# Side-chain changes in a minibinder against a DUF615 protein

The target was a DUF615 domain-containing protein from Chromatiales, possibly just one domain of it, and the binder was a 74-residue minibinder.

Target sequence: MSDRDDAPSKTRRKRDAEALQALGEELAELPPEALDALALPERLRQAIDELAAIGSHEAQRRHRQFIGRLMRDVDPAPLQAFIDARKRPTREAARLFRITEAWRDLLCERGEPALRAFLAAYPEADATALETELADARAGRSGAARRLFRTLRSSIDHAAAENGAPGPPTLLE

Starting design: SDEESEELRRELRRLERGMPFLAPEMAEDARIIADGDASPEEVAHARDARRVAREFMARLVRQYREIAAELESR

Computed backbone of the complex, before any changes:
Amino acid sequence: MSDRDDAPSKTRRKRDAEALQALGEELAELPPEALDALALPERLRQAIDELAAIGSHEAQRRHRQFIGRLMRDVDPAPLQAFIDARKRPTREAARLFRITEAWRDLLCERGEPALRAFLAAYPEADATALETELADARAGRSGAARRLFRTLRSSIDHAAAENGAPGPPTLLE
Amino acid sequence: SDEESEELRRELRRLERGMPFLAPEMAEDARIIADGDASPEEVAHARDARRVAREFMARLVRQYREIAAELESR
Repeated sequence: MSDRDDAPSKTRRKRDAEALQALGEELAELPPEALDALALPERLRQAIDELAAIGSHEAQRRHRQFIGRLMRDVDPAPLQAFIDARKRPTREAARLFRITEAWRDLLCERGEPALRAFLAAYPEADATALETELADARAGRSGAARRLFRTLRSSIDHAAAENGAPGPPTLLE
Repeated sequence: SDEESEELRRELRRLERGMPFLAPEMAEDARIIADGDASPEEVAHARDARRVAREFMARLVRQYREIAAELESR
């Protein structure tokens, strides 16, 4: 049930139709696993699946318009929320987050040998700040693990932008 | 009919695939929220994303139960 007027104005109807068309196009770009999570009506899901088999640009354009018309039969709000939620940080950022966690954990577990390994992998890192923050984190001081993580993440982000961001070694030497 | 039942089974299989898609994303969102080193924007986005994923998981579970019950009644 729409929260808008029972009979929306012509301008509002055009805006709503354009938004539905855009949403339908975004749904059509989702991978199959994501489409499965939306529990779309079978007719709409089949129309999206069929788009990949269409080779002609003109036929694809007409088929996208057909998908847009099918979108009128669904509640767009939760679908739009799903699309918006997927605009979270890139998979590279998530990878770098996990690499940072792995280094933090190794540093807290092994101390100085892990710090030497980190500085060898990240020579531009602030060794003095890391020494202090690691000592504080290993002493269990409030907020220290968070500060250590932040300093590690900054160093790793910098390296990733230039050459790459190696994770911790399996075995310390 | 047999055709209608096969369509329901196809939908059931899609729902079964959708649930495993949502779970890892919700776990990653929870990790970002809990770590405390993410920016306030990243945490806010992760909280929103997890809420949305939980709502879809609830919808998937409900629809799965409904379709399974319909197939059993046939």

Two binder helices formed the interface. On helix 1, R10, R14 and R17 made salt bridges to the target's acidic D36, E42 and D49, while F21 and L22 covered the area around target A37. Binder E25 and D29 paired with target R86 and R88. On helix 2, V52 and F56 rested on a hydrophobic patch around target F82, and H45 lay against target A85 and R88.

All structures and effects on binding were computed by a model, not measured.

## 1. L60->N

Predicted affinity rose with L60->N. Leucine, on helix 2, had rested against target A37 and A39, whereas asparagine hydrogen-bonded to the A37 backbone. Binder F21 lost its contact with A37. A smaller side chain may have fitted this spot more comfortably, and the replacement was carried forward.

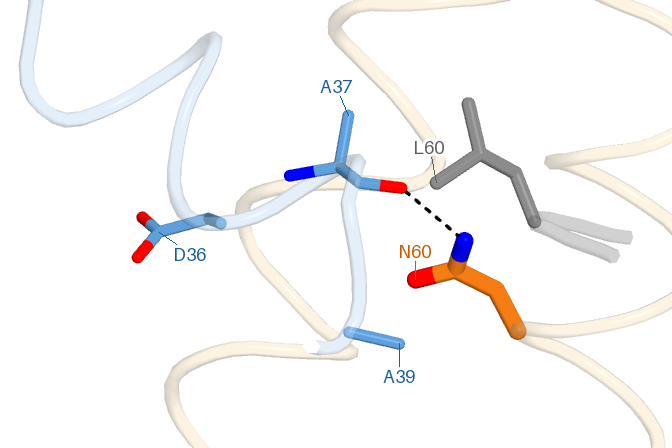
L60->N near target D36, A37 and A39, with the old side chain in gray, the new one in orange and target residues in blue. The close-ups each come from a single predicted structure, whose polar contacts are dashed; a bond that most other predictions lack is treated as absent in the text.

## 2. E11->R and P40->E

With E11->R and P40->E, predicted affinity was essentially unchanged. The arginine removed a like-charge pairing with target E42 but only grazed that residue, and binder position 40 had no stable contact either way. Neither was kept.

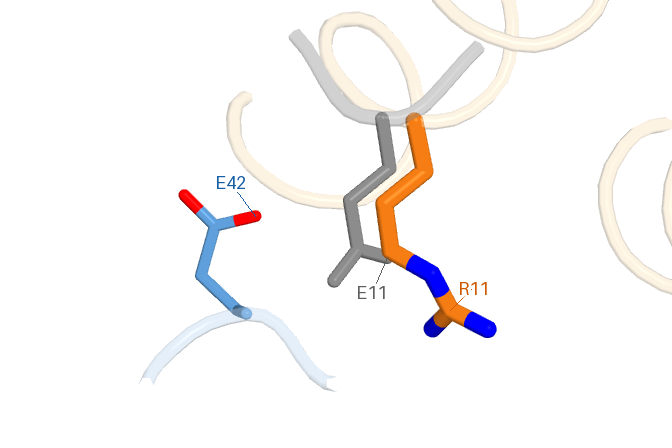
E11->R beside target E42.

## 3. N60->V

N60->V scored level with the best design so far. Valine gave up the hydrogen bond and simply packed against target A37, while binder A49 lost contact with target A85. Since both valine and asparagine are smaller than leucine, size probably mattered more than the hydrogen bond. Asparagine stayed.

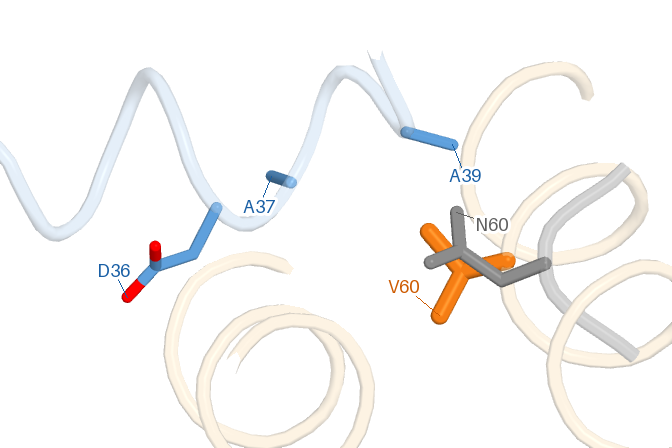
N60->V near target D36, A37 and A39.

## 4. G18->N and H45->Q

Combining G18->N and H45->Q made predicted affinity fall sharply, and the binder could not be placed reliably. G18 had skimmed target E33, D36 and A37, perhaps leaving no room for a side chain. H45 had packed against target A85 and hydrogen-bonded to its backbone. Either change could have been responsible, and both were dropped.

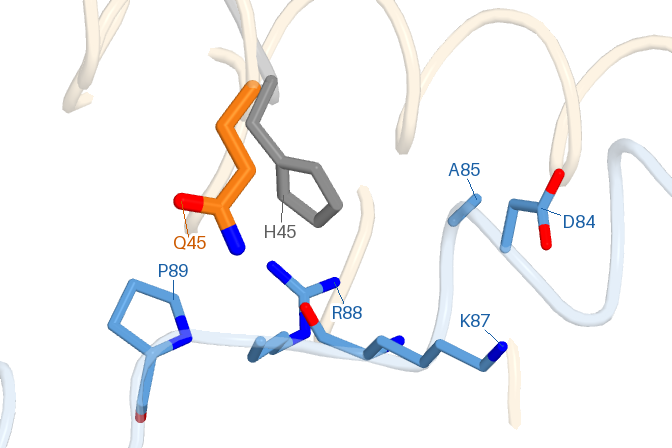
H45->Q laid onto the earlier pose, with target D84, A85, K87, R88 and P89.

## 5. F21->Y, E42->L and N60->V

The variant carrying F21->Y, E42->L and N60->V left predicted affinity about the same, although the pose shifted. Y21 added a hydrogen bond to target R86, L42 reached target A93 and F97, and V60 lay against target A37. Binder E28 gained a salt bridge to target R98, but D29 lost its bridge to target R88 and H45 its backbone hydrogen bond. Gains and losses may have cancelled, and nothing was retained.

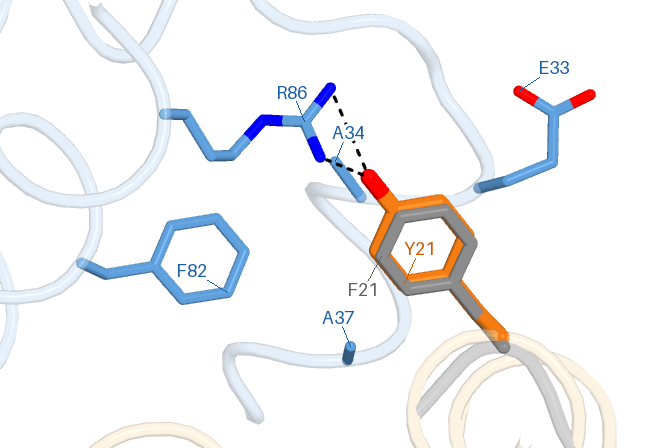
F21->Y with the old binder laid onto the new pose, near target E33, A34, A37, F82 and R86.

## 6. E25->P

E25->P made no appreciable difference to predicted affinity and was not adopted. The helix 1 glutamate had formed a salt bridge with target R86, while proline made no lasting contact. That bridge apparently contributed little.

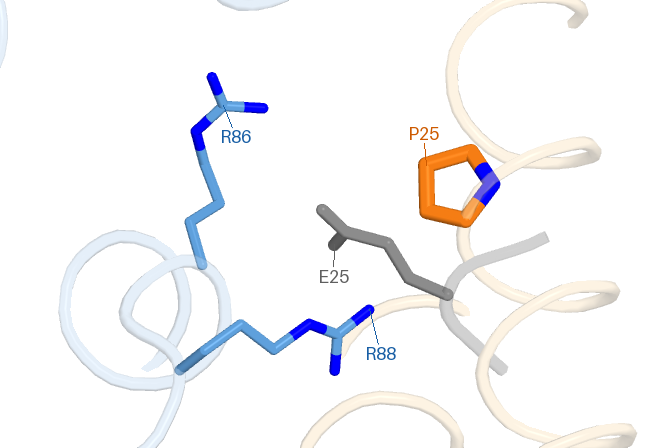
E25->P near target R86 and R88.

## 7. R14->L and L15->F

Predicted affinity decreased steeply with R14->L and L15->F, leaving no trustworthy pose. R14 had bridged target E42 and D49 and packed against D36 and R45, whereas L15 had only brushed target A39. Losing a positive charge among those acids was a plausible cause, but the bulkier phenylalanine may also have interfered. The pair was discarded.

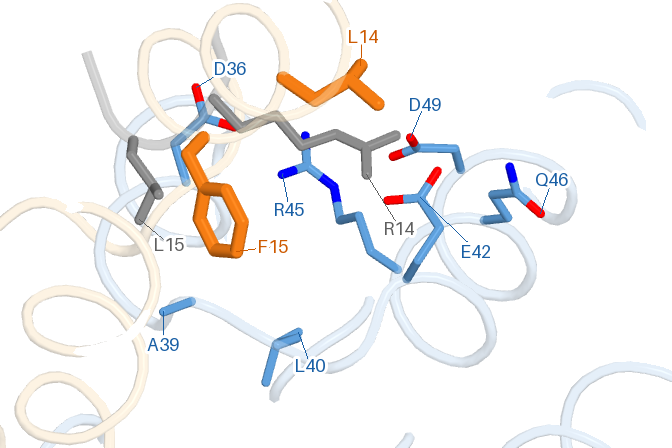
R14->L and L15->F laid onto the earlier pose, with target D36, A39, L40, E42, R45, Q46 and D49.

## 8. E25->A

Predicted affinity held steady with E25->A. Like proline, alanine gave up the salt bridge to target R86 and made no stable contact, again suggesting that the bridge was dispensable. Charge pairs often yield little because both partners must shed water. Glutamate remained.

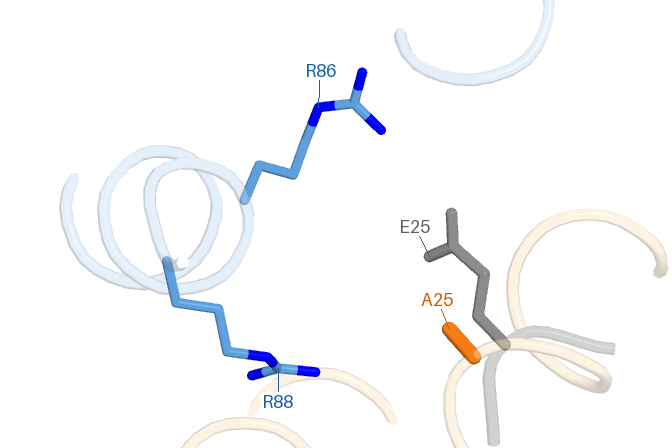
E25->A near target R86 and R88.

## 9. D48->N and A53->M

Together, D48->N and A53->M increased predicted affinity. On helix 2, position 48 had no persistent target contact before or after, while M53 lightly touched target A85 and R86, which alanine had not. Binder E25 gained a backbone hydrogen bond with target R88, E28 packed against R88, and V52 met target A85. The binder may have settled more closely, though neither replacement could be credited alone. Both were carried forward.

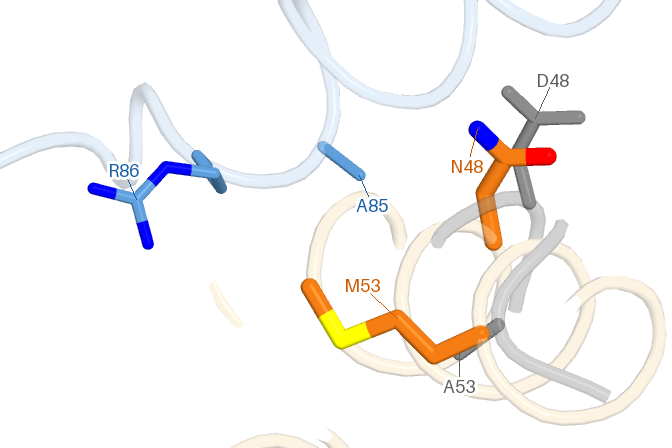
A53->M and D48->N, with target A85 and R86.

## 10. E11->R and S39->G

The pairing of E11->R and S39->G scored about the same as the best design so far and was set aside. R11 again relieved the like-charge pairing with target E42 while hardly reaching it. In the binder's loop, glycine lost serine's faint contact with target A94. Both positions seemed peripheral.

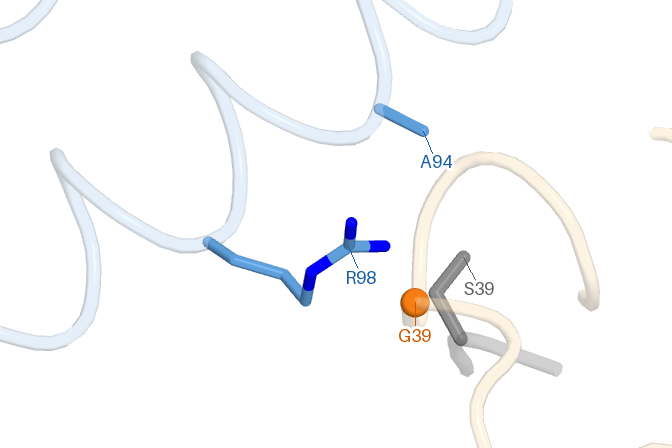
S39->G near target A94 and R98.

## 11. L22->M and A49->G

Introducing L22->M and A49->G had no clear effect on predicted affinity. The new residues made weaker contact than the old ones with target A37 and A85, respectively. Binder F21 meanwhile gained contacts with target A37, F82 and R86, possibly compensating. Neither replacement was kept.

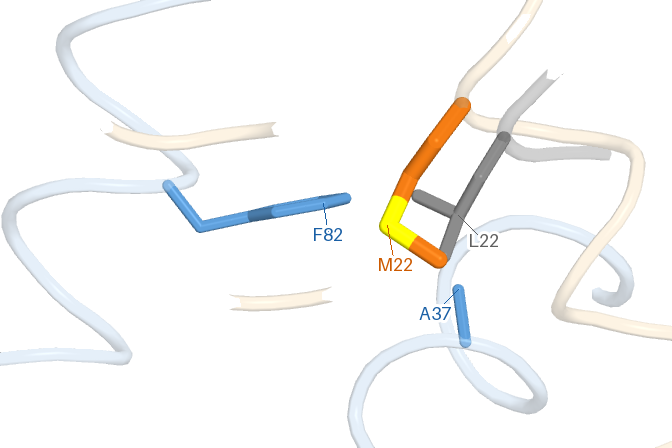
L22->M near target A37 and F82.

## 12. F21->Y

On its own, F21->Y left predicted affinity where it was. Tyrosine preserved the ring's packing against target E33 and A34, reached F82 and hydrogen-bonded to R86. These extra contacts brought no evident advantage, so phenylalanine stayed.

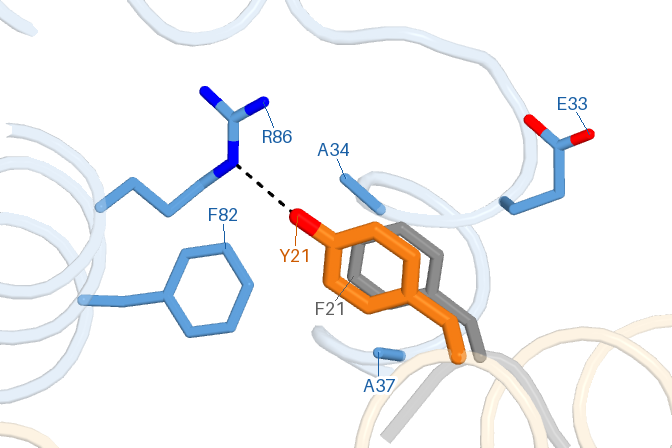
F21->Y among target E33, A34, A37, F82 and R86.

## 13. R17->Q

Predicted affinity was about equal after R17->Q, which was not adopted. Arginine had packed against target D36 and formed a salt bridge with it, whereas glutamine scarcely reached it. This helix 1 charge therefore appeared optional.

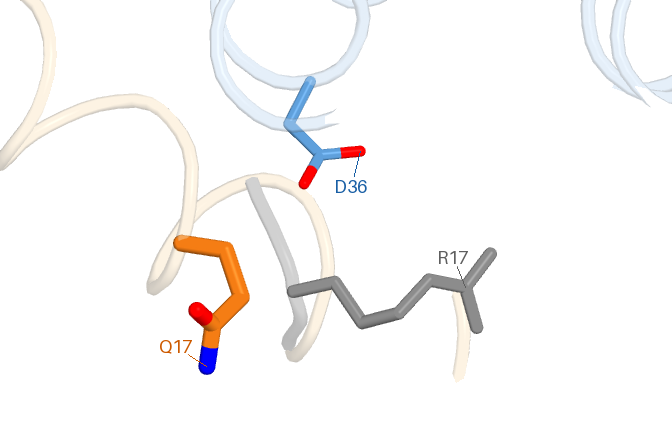
R17->Q beside target D36.

## 14. H45->K

H45->K scored below the best design so far. Histidine had nestled against target A85, R88 and P89, where a helix runs into a loop, but lysine held no stable contact. Binder E28 also lost target R88, and A49 and V52 lost target A85. A compact ring probably suited this corner better than a flexible, positive chain near target K87 and R88. Histidine was retained.

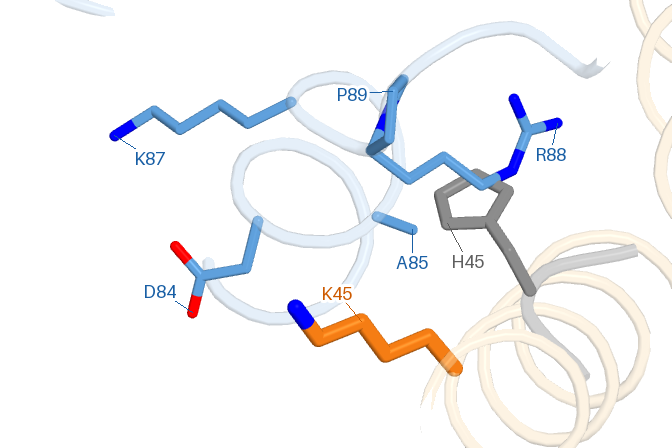
H45->K with target D84, A85, K87, R88 and P89.

## 15. L22->M, I32->D and S39->T

With L22->M, I32->D and S39->T, predicted affinity fell a long way. M22 still packed against target A37, but positions 32 and 39 lost faint contacts with target R88 and A94, and binder H45 came away from R88. These small differences did not explain so large a drop. M22 had been tolerated in variant 11, which cast suspicion on the other two. An aspartate replacing a hydrophobic residue might have unsettled helix 1, but this was not tested alone. All three were dropped.

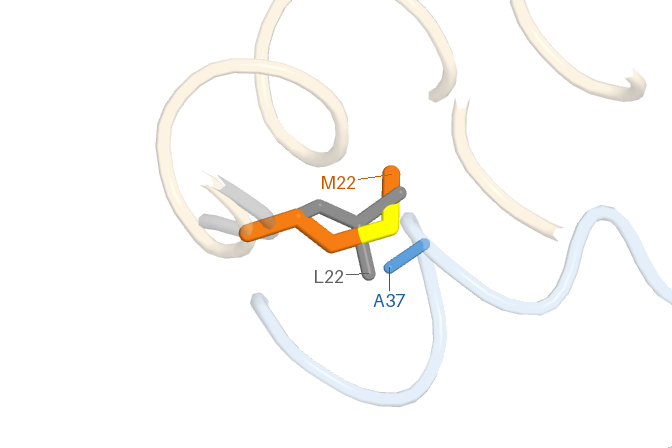
L22->M beside target A37, with the old binder laid onto the new pose.

## 16. F21->Y, P24->R and E55->Y

Predicted affinity rose with F21->Y, P24->R and E55->Y. Y21 packed against target E33, A34, A37 and F82 and hydrogen-bonded to R86. Positions 24 and 55 had made no stable contact, but now R24 formed a salt bridge with target E33 and Y55 lay against target P78. Because F21->Y alone had been neutral, the gain probably involved one or both of these new contacts. All three replacements were kept.

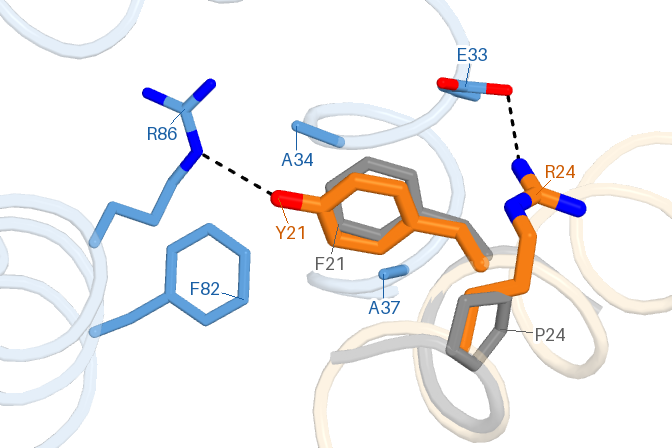
F21->Y and P24->R with target E33, A34, A37, F82 and R86.

## The final design and what the target wants

Variant 16 was the best overall, combining F21->Y, P24->R, D48->N, A53->M, E55->Y and L60->N. Its modelled interface was confident, and its predicted affinity was far above that of the starting design.

Final sequence: SDEESEELRRELRRLERGMPYLAREMAEDARIIADGDASPEEVAHARNARRVMRYFMARNVRQYREIAAELESR

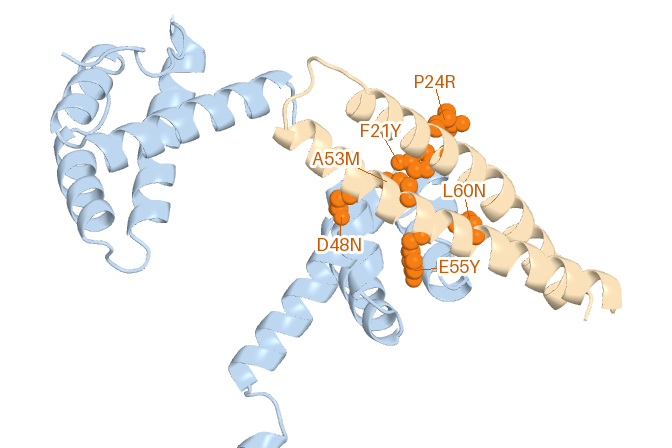
The final complex, with the target in pale blue, the binder in pale orange and side chains that differ from the start as orange spheres.

The predictions favored hydrophobic coverage of target L38, P78, L79, A81, F82 and A85. Binder V52 and F56, never varied, supplied it throughout, joined by M53 and Y55, which arrived in successful combinations. Position 45 favored histidine against the target's A85 to P89 corner. Beside target A37, position 60 favored asparagine or valine over leucine, and either aromatic residue tried served at position 21.

On helix 1, the best design kept R14 between target E42 and D49 and added R24 opposite target E33, although neither was tested alone. The salt bridges from R17 to target D36 and from E25 to target R86 could be removed without a predicted cost.

The clearest single replacement to avoid was H45->K. The predictions also strongly disfavored three combinations: G18->N with H45->Q, R14->L with L15->F, and I32->D with S39->T and L22->M. The individual culprits in those remained unresolved.